Biochemist: A phenylalanine on a strand, beside a lysine-bearing helix, marks this site on an ArnR1-like winged helix-turn-helix protein from Parvarchaeum.

The target reads: MGFADSKKSINKLFLRDKPFLLLRTINESTQPVYATLLSKKIDCSYAYIVKLIKIMNKMDLIDFEVRDRKKIINLTQKGKKIFKILYELEH

The starting antibody Fv, numbered sequentially along each chain, reads: VH: EVQLVESGGGLVQPGGSLRLSCAASGFTLSDYIMHWVRQAPGKGLEWVASIDLHKDRTYYADSVKGRFTISADTSKNTAYLQMNSLRAEDTAVYYCARASPGWYLDLSEYRFYWGQGTLVTVSS VL: DIQMTQSPSSLSASVGDRVTITCRASQSIRNNLAWYQQKPGKAPKLLIYSASILQSGVPSRFSGSRSGTDFTLTISSLQPEDFATYYCQQRGSSSGRWTFGQGTKVEIK

Predicted complex (target, then binder):
């Protein structure tokens, strides 16, 4: 997978539905978000969630916090902006 | 076993240049963030620079920006610190250190490893 | 940039004493704080990461806590091997930048 430009990579990533669902699940959750929760909510393998997390962190869409030996996944400000744009395009 | 070995330190005159190396073993450099931290004699720890190979980004402390360049050669599993326009205040032991990228979900990958340090002396 | 203000700069204590060292961040850093121990001529050794998680192999007499932007390292009963200099370190998850506190030298008596 070639990432010559982060803008180009974001466009390619969100041609698929699961990456959008990942951002939506994080944005709408009122509880701490873990990778196992994402796997369940989005109905995809844990391995695929890990792949998406790696890609989205590279693009600065998500970041992390470690609490009680568990890793919590949060949207960055850039992630929130991208989610809002994608959500508005739904309509 | 994870190991980091610094080399390239030595005595250099003010205005000179030196290249430090951090040879890594036991892990693949491209999956991690590599840092240089220095400590002047009798002083505290000062972060110098880092390279995030996952995000293709470099970061520098203001005290070294424009004079130092951090880089890595993944084929040699080695990080480098090119130090130009050296000053007396750059005299320090230089450590390289490894930090896990945030996307690693396995907390065992959050162990931090430091090299033994290499001494750089900038003196007339 | 985030500043880390560490206090005290030094302290004297006896074996068995409870020792407390504090760091204050100039802005929120969530739990992205580590504590290190350094002995003369040695590289720093990680004690605690993510504000309160003890690194493997570190004795349980070491603990860390957070209240807002204030962070505390506690040694519940000081041992002879604990005389060293201690540093806090901010580690931003969205930035590759690190910032260290000034250090606290823990001395006998």
């Amino acid at each position: 997978m070639g990432f010559a430009d982060s803008k180009k990579s974001i466009n390619k990533l969100f041609l698929r539905d699961k990456p959008f669902l990942l951002l939506r699940t994080i944005n709408e959750s009122t509880q701490p978000v873990y990778a196992t929760l994402l796997s369940k909510k989005i109905d995809c393998s844990y391995a695929y969630i890990v792949k998406l997390i790696k890609i989205m962190n590279k693009m600065d869409l998500i970041d992390f916090e470690v609490r009680d030996r568990k890793k919590i996944i949060n949207l960055t400000q850039k992630g929130k902006k991208i989610f809002k744009i994608l959500y508005e395009l739904e309509h | 076993e994870v190991q980091l070995v610094e080399s390239g330190g030595g005595l250099v005159q003010p205005g000179g240049s030196l290249r430090l190396s951090c040879a890594a073993s036991g892990f693949t450099l491209s999956d991690y963030i590599m840092h240089w931290v220095r400590q002047a004699p009798g002083k505290g720890l000062e972060w110098v620079a880092s390279i995030d190979l996952h995000k293709d980004r470099t970061y520098y402390a203001d005290s070294v920006k424009g004079r130092f360049t951090i880089s890595a050669d993944t084929s040699k599993n080695t990080a480098y610190l090119q130090m130009n326009s050296l000053r007396a205040e750059d005299t320090a032991v230089y450590y390289c250190a490894r930090a896990s990228p945030g996307w690693y979900l396995d907390l065992s990958e959050y162990r931090f490893y430091w090299g033994q340090g290499t001494l750089v002396t900038v003196s007339s | 940039d985030i500043q880390m203000t560490q206090s005290p700069s030094s302290l004297s204590a006896s074996v068995g004493d409870r020792v407390t060292i504090t760091c204050r961040a100039s802005q929120s850093i969530r739990n992205n704080l580590a504590w290190y121990q350094q002995k003369p001529g040695k590289a720093p050794k990680l004690l605690i990461y993510s504000a309160s998680i003890l690194q493997s192999g570190v004795p349980s007499r070491f603990s860390g806590s957070r209240s807002g932007t204030d962070f505390t390292l506690t040694i519940s009963s000081l041992q002879p091997e604990d005389f060293a200099t201690y540093y806090c370190q901010q580690r931003g998850s969205s930035s590759g930048r690190w910032t260290f506190g000034q250090g606290t030298k823990v001395e006998i008596k």

Structural biologist: Every structure and binding effect here is computed, not measured.

Biochemist: The first candidate swaps heavy-chain leucine 105 to phenylalanine and tyrosine 110 to valine. Both original residues touch target Lys71, and Tyr110 also meets Val66. Would it lose grip?

Structural biologist: Yes, its predicted grip loosens. No reliable pose emerges; valine may be too short, or phenylalanine too bulky.

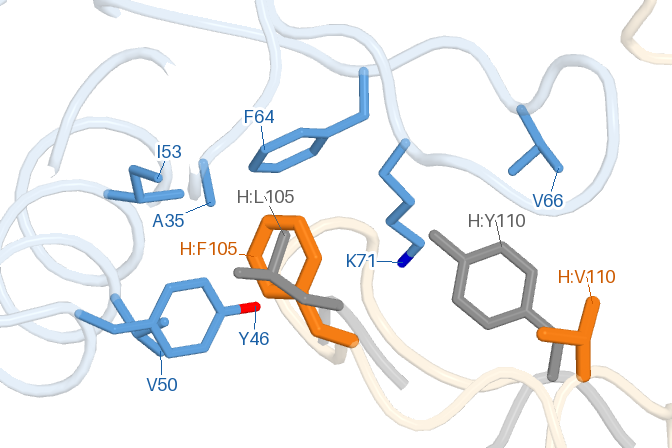
Heavy-chain leucine 105 to phenylalanine and tyrosine 110 to valine near target Val66 and Lys71, with old side chains gray, new orange and target blue. Each close-up shows one of several predicted models, with close polar atoms joined by dashes; the text goes by what most predictions agree on, which may be fewer bonds.

Biochemist: Take heavy-chain tryptophan 103 to serine and leucine 105 to tyrosine, plus light-chain arginine 30 to tyrosine and serine 93 to aspartate. Trp103 covers target Ile53, Lys54, Asn57 and Phe64; the others reach Lys71, Asp63, Glu65 and Phe64's backbone. True or false: this binds less well than the parent sequence, our best so far?

Structural biologist: True, as modelled. Its placement is uncertain, but losing tryptophan's broad ring is a plausible cause.

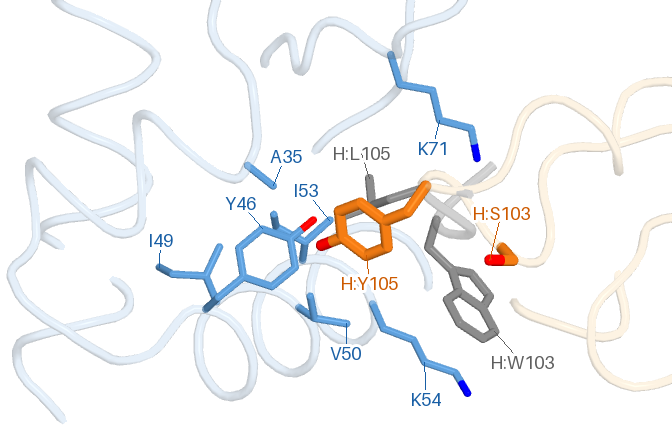
Heavy-chain tryptophan 103 to serine and leucine 105 to tyrosine near target Ile53, Lys54 and Lys71.

Biochemist: Your verdict on heavy-chain histidine 54 to isoleucine? Histidine lies against target Lys54 and Lys58, hydrogen-bonding to the former's backbone.

Structural biologist: A predicted hindrance, with no dependable pose. Branched isoleucine may fit those lysines less well than a flat ring.

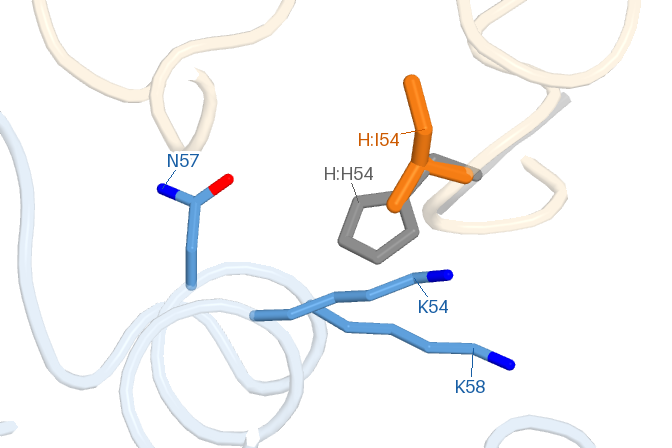
Heavy-chain histidine 54 to isoleucine beside target Lys54 and Lys58.

Biochemist: Heavy-chain Tyr104 bonds to target Lys71 through its backbone, and Leu107 touches Val66 and Arg69. Would tyrosine 104 to asparagine with leucine 107 to methionine reinforce the interaction?

Structural biologist: Yes, computed binding improves, and this becomes the parent sequence. Asn104 keeps the bond, Met107 additionally reaches Lys71, and heavy-chain Leu105 gains target Phe64. Methionine's flexible length may help, though neither swap is isolated.

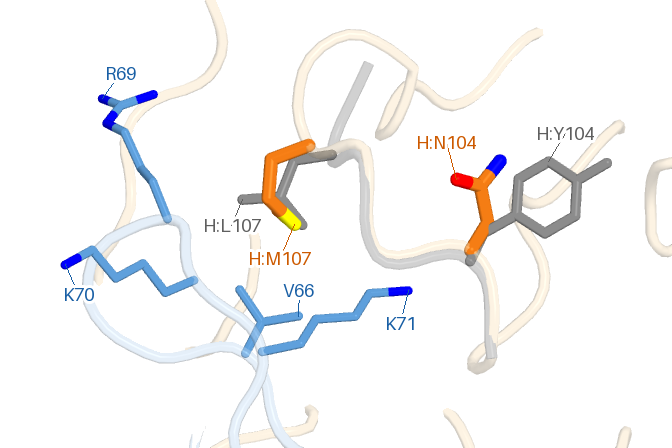
Heavy-chain tyrosine 104 to asparagine and leucine 107 to methionine near target Val66, Arg69 and Lys71.

Biochemist: Would heavy-chain tyrosine 110 to tryptophan with light-chain serine 50 to arginine raise or lower binding? Both old residues contact target Val66, and Tyr110 also Lys71.

Structural biologist: Lower it sharply, the prediction says. The pose is unresolved; larger side chains may crowd Val66.

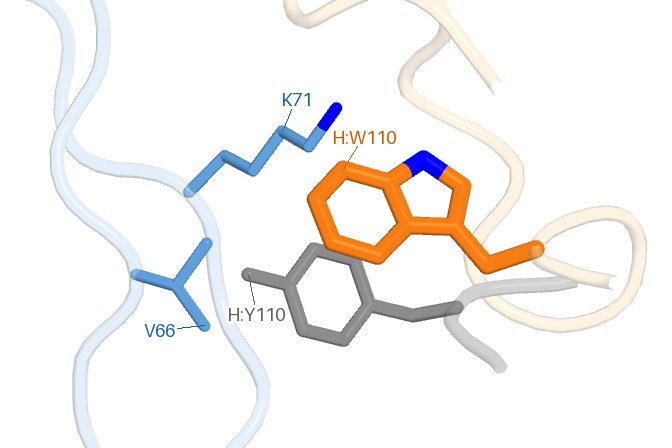
Heavy-chain tyrosine 110 to tryptophan near target Val66 and Lys71.

Biochemist: Heavy-chain Lys55 and Arg57 form salt bridges with target Asp60; light-chain Asn31 bonds to Glu65, and Ser93 grazes Asp63 and Phe64. Do lysine 55 to tyrosine, arginine 57 to tyrosine, asparagine 31 to isoleucine and serine 93 to aspartate help or hurt?

Structural biologist: They hurt predicted binding badly, leaving no trustworthy pose. Tyrosines cannot balance Asp60's charge, which may explain it.

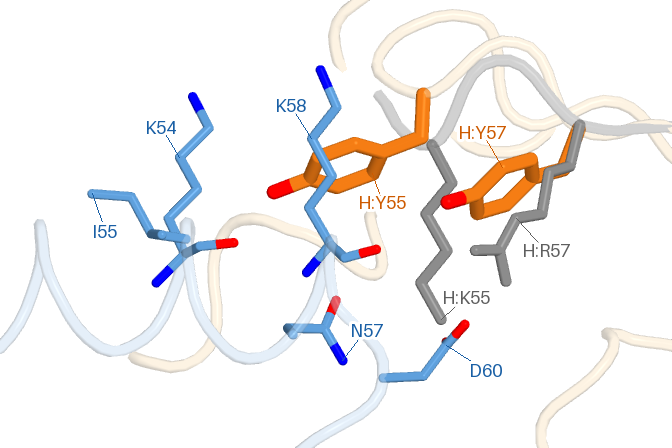
Heavy-chain lysine 55 and arginine 57 to tyrosine near target Asp60, overlaid on the earlier pose.

Biochemist: Consider heavy-chain histidine 54 to phenylalanine and glycine 102 to serine, with light-chain leucine 54 to aspartate and arginine 91 to tyrosine. His54 meets target Lys54 and Lys58, the Gly102 and Leu54 backbones bond to Lys71 and Arg69 respectively, and Arg91 lacks steady contact. Would grip slip?

Structural biologist: No, modelled grip tightens, and all four carry forward. Phe54 loses histidine's hydrogen bond but still lies against both lysines, perhaps suiting their hydrocarbon stems. Ser102 keeps its bond and adds target Phe64. Asp54 only brushes Arg69, and Tyr91 stays clear. Elsewhere, heavy-chain Tyr110 loses its contacts and light-chain Asn31 bonds to target Val66's backbone.

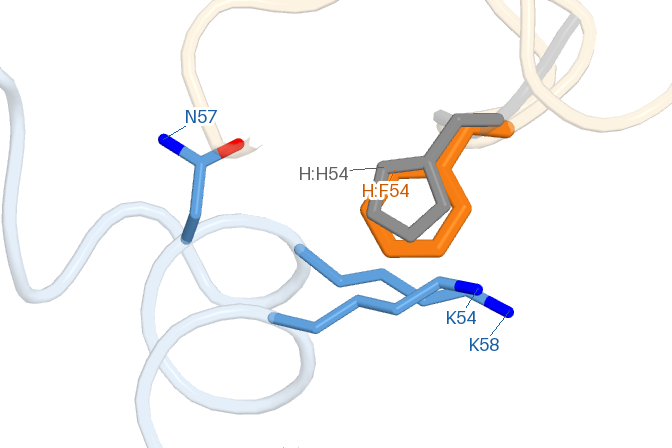
Heavy-chain histidine 54 to phenylalanine beside target Lys54 and Lys58.

Biochemist: Light-chain Ser50 rests on target Val66, and Ile53 on Arg69. True or false: serine 50 to arginine with isoleucine 53 to tyrosine weakens binding?

Structural biologist: True, greatly, by computation. No convincing pose forms. Arg50 recurs in a setback, suggesting limited room or repulsion from target Arg69.

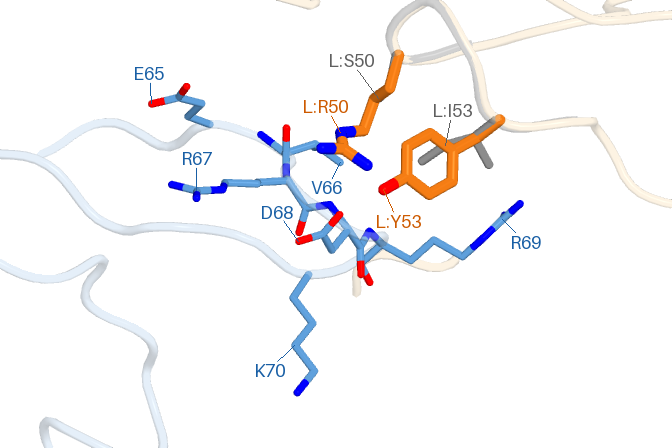
Light-chain serine 50 to arginine and isoleucine 53 to tyrosine near target Val66 and Arg69, overlaid on the earlier pose.

Biochemist: How do you judge heavy-chain serine 102 to proline with tryptophan 103 to glutamate? Ser102 contacts target Phe64 and Lys71; Trp103 spans Lys54, Asn57 and Phe64.

Structural biologist: A major predicted hindrance. Pro102 retains both contacts, but Glu103 misses Asn57, and heavy-chain Lys55 loses its bridge to target Asp60. New bonds to target Lys58 don't compensate. Glutamate probably covers Phe64 poorly.

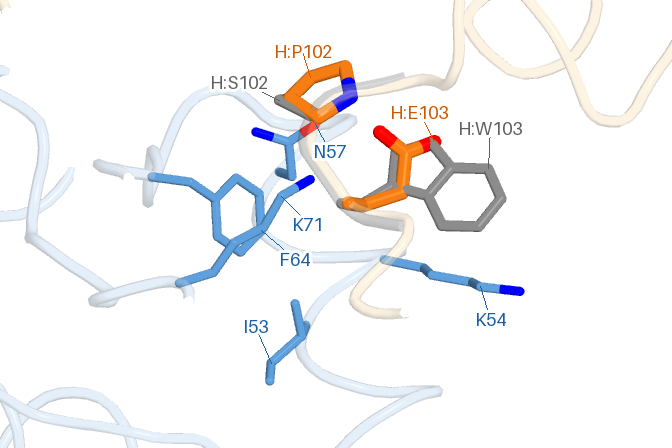
Heavy-chain serine 102 to proline and tryptophan 103 to glutamate near target Lys54, Asn57 and Phe64.

Biochemist: Would heavy-chain tryptophan 103 to valine with methionine 107 to glycine strengthen things? Trp103 covers that same patch, and Met107 touches target Val66, Arg69 and Lys71.

Structural biologist: No, they are expected to undermine binding severely. The model finds no firm placement, plausibly because both remove packing surface.

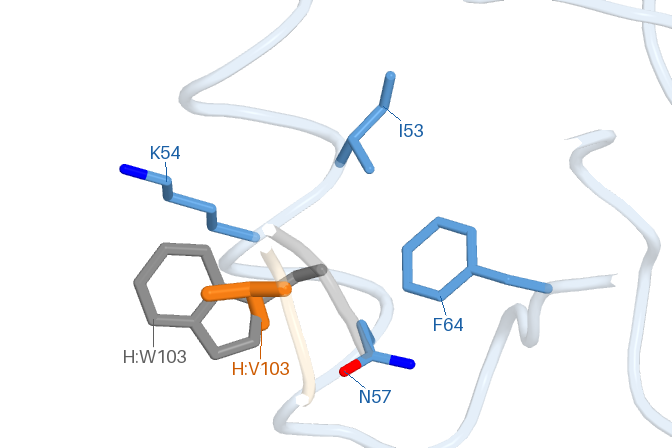
Heavy-chain tryptophan 103 to valine near target Lys54, Asn57 and Phe64.

Biochemist: Would heavy-chain tyrosine 110 to glutamate with light-chain asparagine 31 to valine raise or lower binding? Tyr110 now lacks steady contact, while Asn31 bonds to target Val66's backbone.

Structural biologist: Raise it, in the model, so both join the parent sequence. Neither new residue holds the target, and light-chain Arg30 loses its bridge to target Asp63. The contacts don't explain this gain.

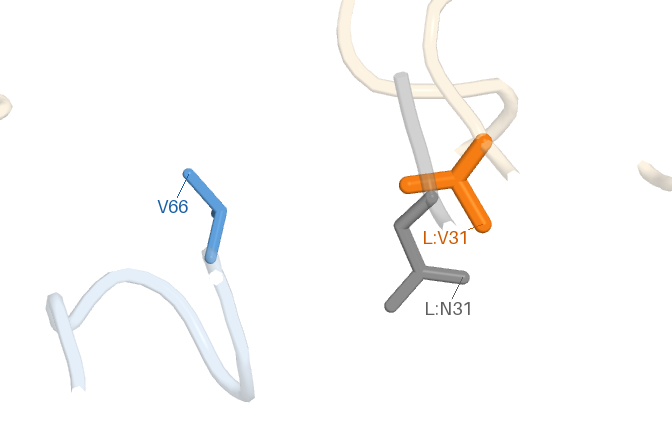
Light-chain asparagine 31 to valine near target Val66.

Biochemist: Now heavy-chain phenylalanine 54 to tyrosine, arginine 57 to lysine and proline 101 to valine, plus light-chain serine 50 to aspartate. The originals respectively touch target Lys54 and Lys58, bridge Asp60, skim Lys71 and meet Val66. Help or hurt?

Structural biologist: Predicted binding suffers heavily, and the pose is indeterminate. Even conservative swaps may disturb the fit, though charge beside Val66 could equally be responsible.

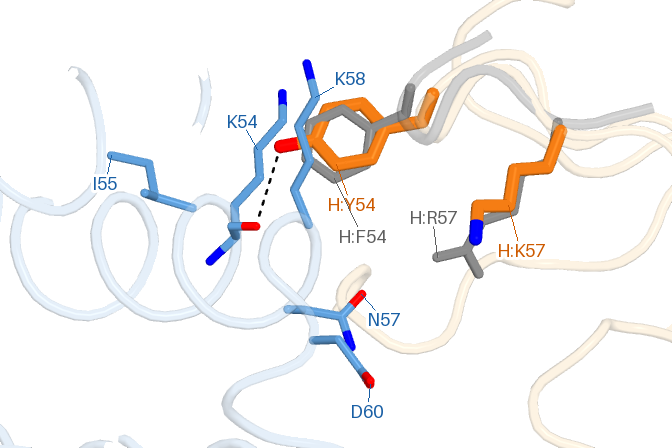
Heavy-chain phenylalanine 54 to tyrosine and arginine 57 to lysine near target Lys54, Lys58 and Asp60.

Biochemist: Heavy-chain Leu29 makes no lasting target contact. Would leucine 29 to phenylalanine loosen the grip?

Structural biologist: No, computed grip tightens, giving a new parent sequence. Phe29 makes no contact either; it might steady its loop, but that is conjecture.

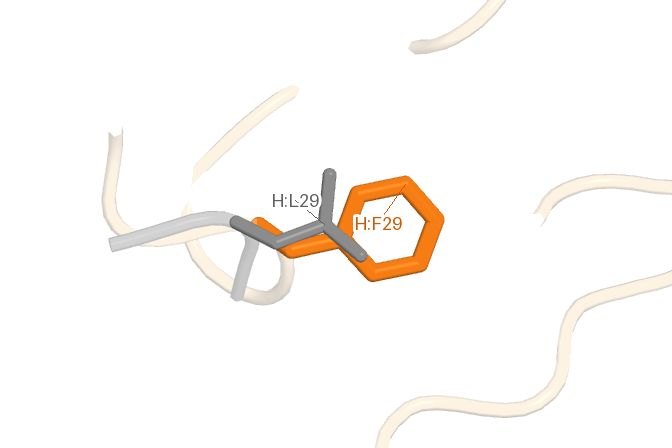
Heavy-chain leucine 29 to phenylalanine, with no target residue nearby.

Biochemist: Take heavy-chain lysine 55 to asparagine, asparagine 104 to glutamate and methionine 107 to valine, plus light-chain arginine 30 to tryptophan. Lys55 contacts target Asn57, Lys58 and Asp60; Asn104, Lys71; Met107, Val66, Arg69 and Lys71; Arg30, Phe64's backbone. True or false: binding falls?

Structural biologist: True, steeply, as predicted. The pose shifts: Asn55 only bonds to Asn57, Val107 leaves Val66, and Trp30 moves to Arg67 and Asp68, while Glu104 keeps its backbone bond. Salt bridges to target Asp60 from position 55 and to Lys54 from heavy-chain Asp31 vanish, probably outweighing the new contacts.

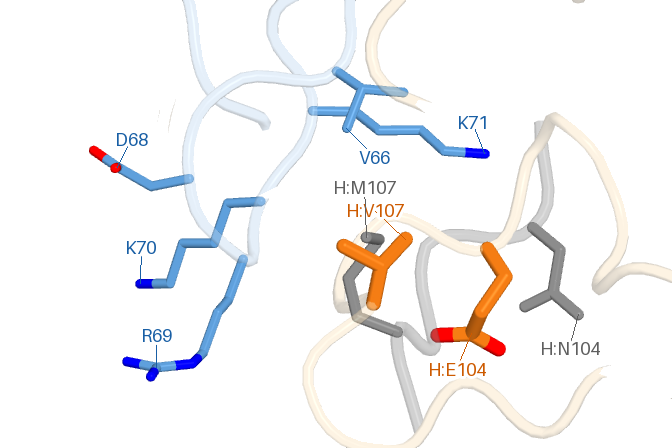
Heavy-chain asparagine 104 to glutamate and methionine 107 to valine near target Val66, Arg69 and Lys71.

Biochemist: Your verdict on heavy-chain leucine 53 to alanine, alanine 99 to phenylalanine, proline 101 to aspartate and leucine 105 to lysine? The first two lack steady contacts, Pro101 grazes target Lys71, and Leu105 touches Ile53 and Lys71.

Structural biologist: A large computed hindrance, without a credible pose. Lys105 may bring unwelcome charge between target Ile53 and Lys71.

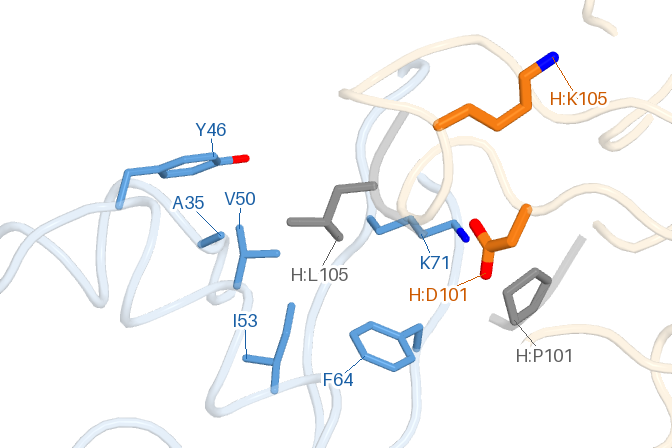
Heavy-chain proline 101 to aspartate and leucine 105 to lysine near target Ile53 and Lys71, overlaid on the earlier pose.

Biochemist: Would heavy-chain alanine 99 to serine, at a position without steady contact, reinforce binding?

Structural biologist: No, predicted binding stays about level. Serine also stays off the target, and the parent sequence stands.

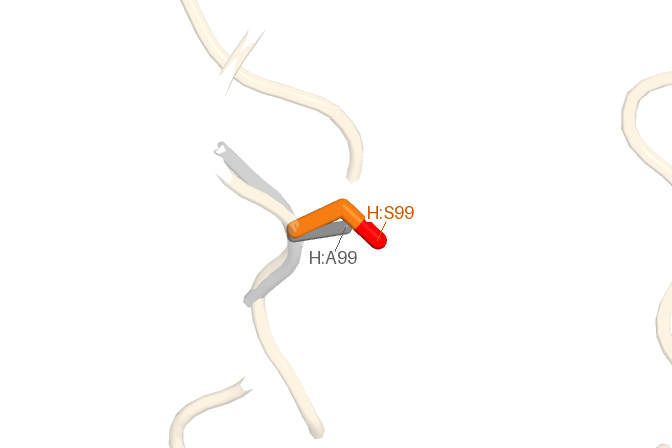
Heavy-chain alanine 99 to serine, with no target residue nearby.

Biochemist: Which design leads overall?

Structural biologist: The candidate that introduced heavy-chain Phe29, predicted to bind far better than the start. It also carries heavy-chain Phe54, Ser102, Asn104, Met107 and Glu110, and light-chain Val31, Asp54 and Tyr91.

Its sequence is: VH: EVQLVESGGGLVQPGGSLRLSCAASGFTFSDYIMHWVRQAPGKGLEWVASIDLFKDRTYYADSVKGRFTISADTSKNTAYLQMNSLRAEDTAVYYCARASPSWNLDMSEERFYWGQGTLVTVSS VL: DIQMTQSPSSLSASVGDRVTITCRASQSIRVNLAWYQQKPGKAPKLLIYSASIDQSGVPSRFSGSRSGTDFTLTISSLQPEDFATYYCQQYGSSSGRWTFGQGTKVEIK

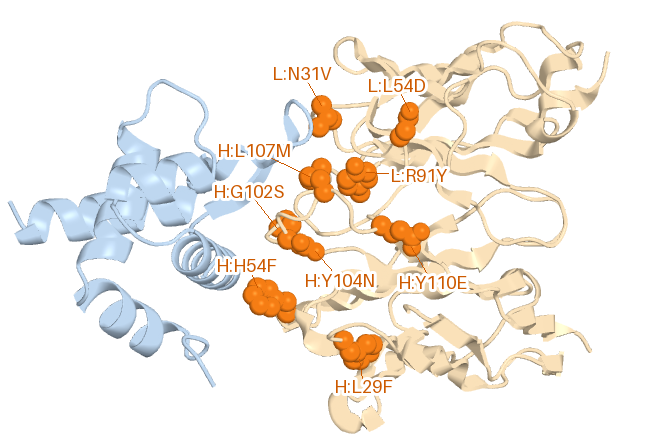
The final complex, with target pale blue, binder pale orange and changed side chains as orange spheres.

Biochemist: So what does this target want?

Structural biologist: The predictions favor a broad ring, heavy-chain Trp103, across target Lys54, Asn57 and Phe64, with heavy-chain Phe54 against Lys54 and Lys58. They favor hydrophobic heavy-chain Leu105 and Met107 along target Ile53, Val66, Arg69 and Lys71, and backbone bonds to Lys71 from heavy-chain positions 102 and 104. Charges pair up: heavy-chain Lys55 and Arg57 with target Asp60, and heavy-chain Asp31 with target Lys54. Light-chain Arg30, Ser50 and Ile53 line target Phe64, Val66 and Arg69.

They disfavor shrinking Trp103, removing Asp60's positive partners, isoleucine at heavy-chain 54, and bulk or charge at light-chain 50. Apart from the isoleucine, those warnings come from combined swaps, so individual blame remains uncertain.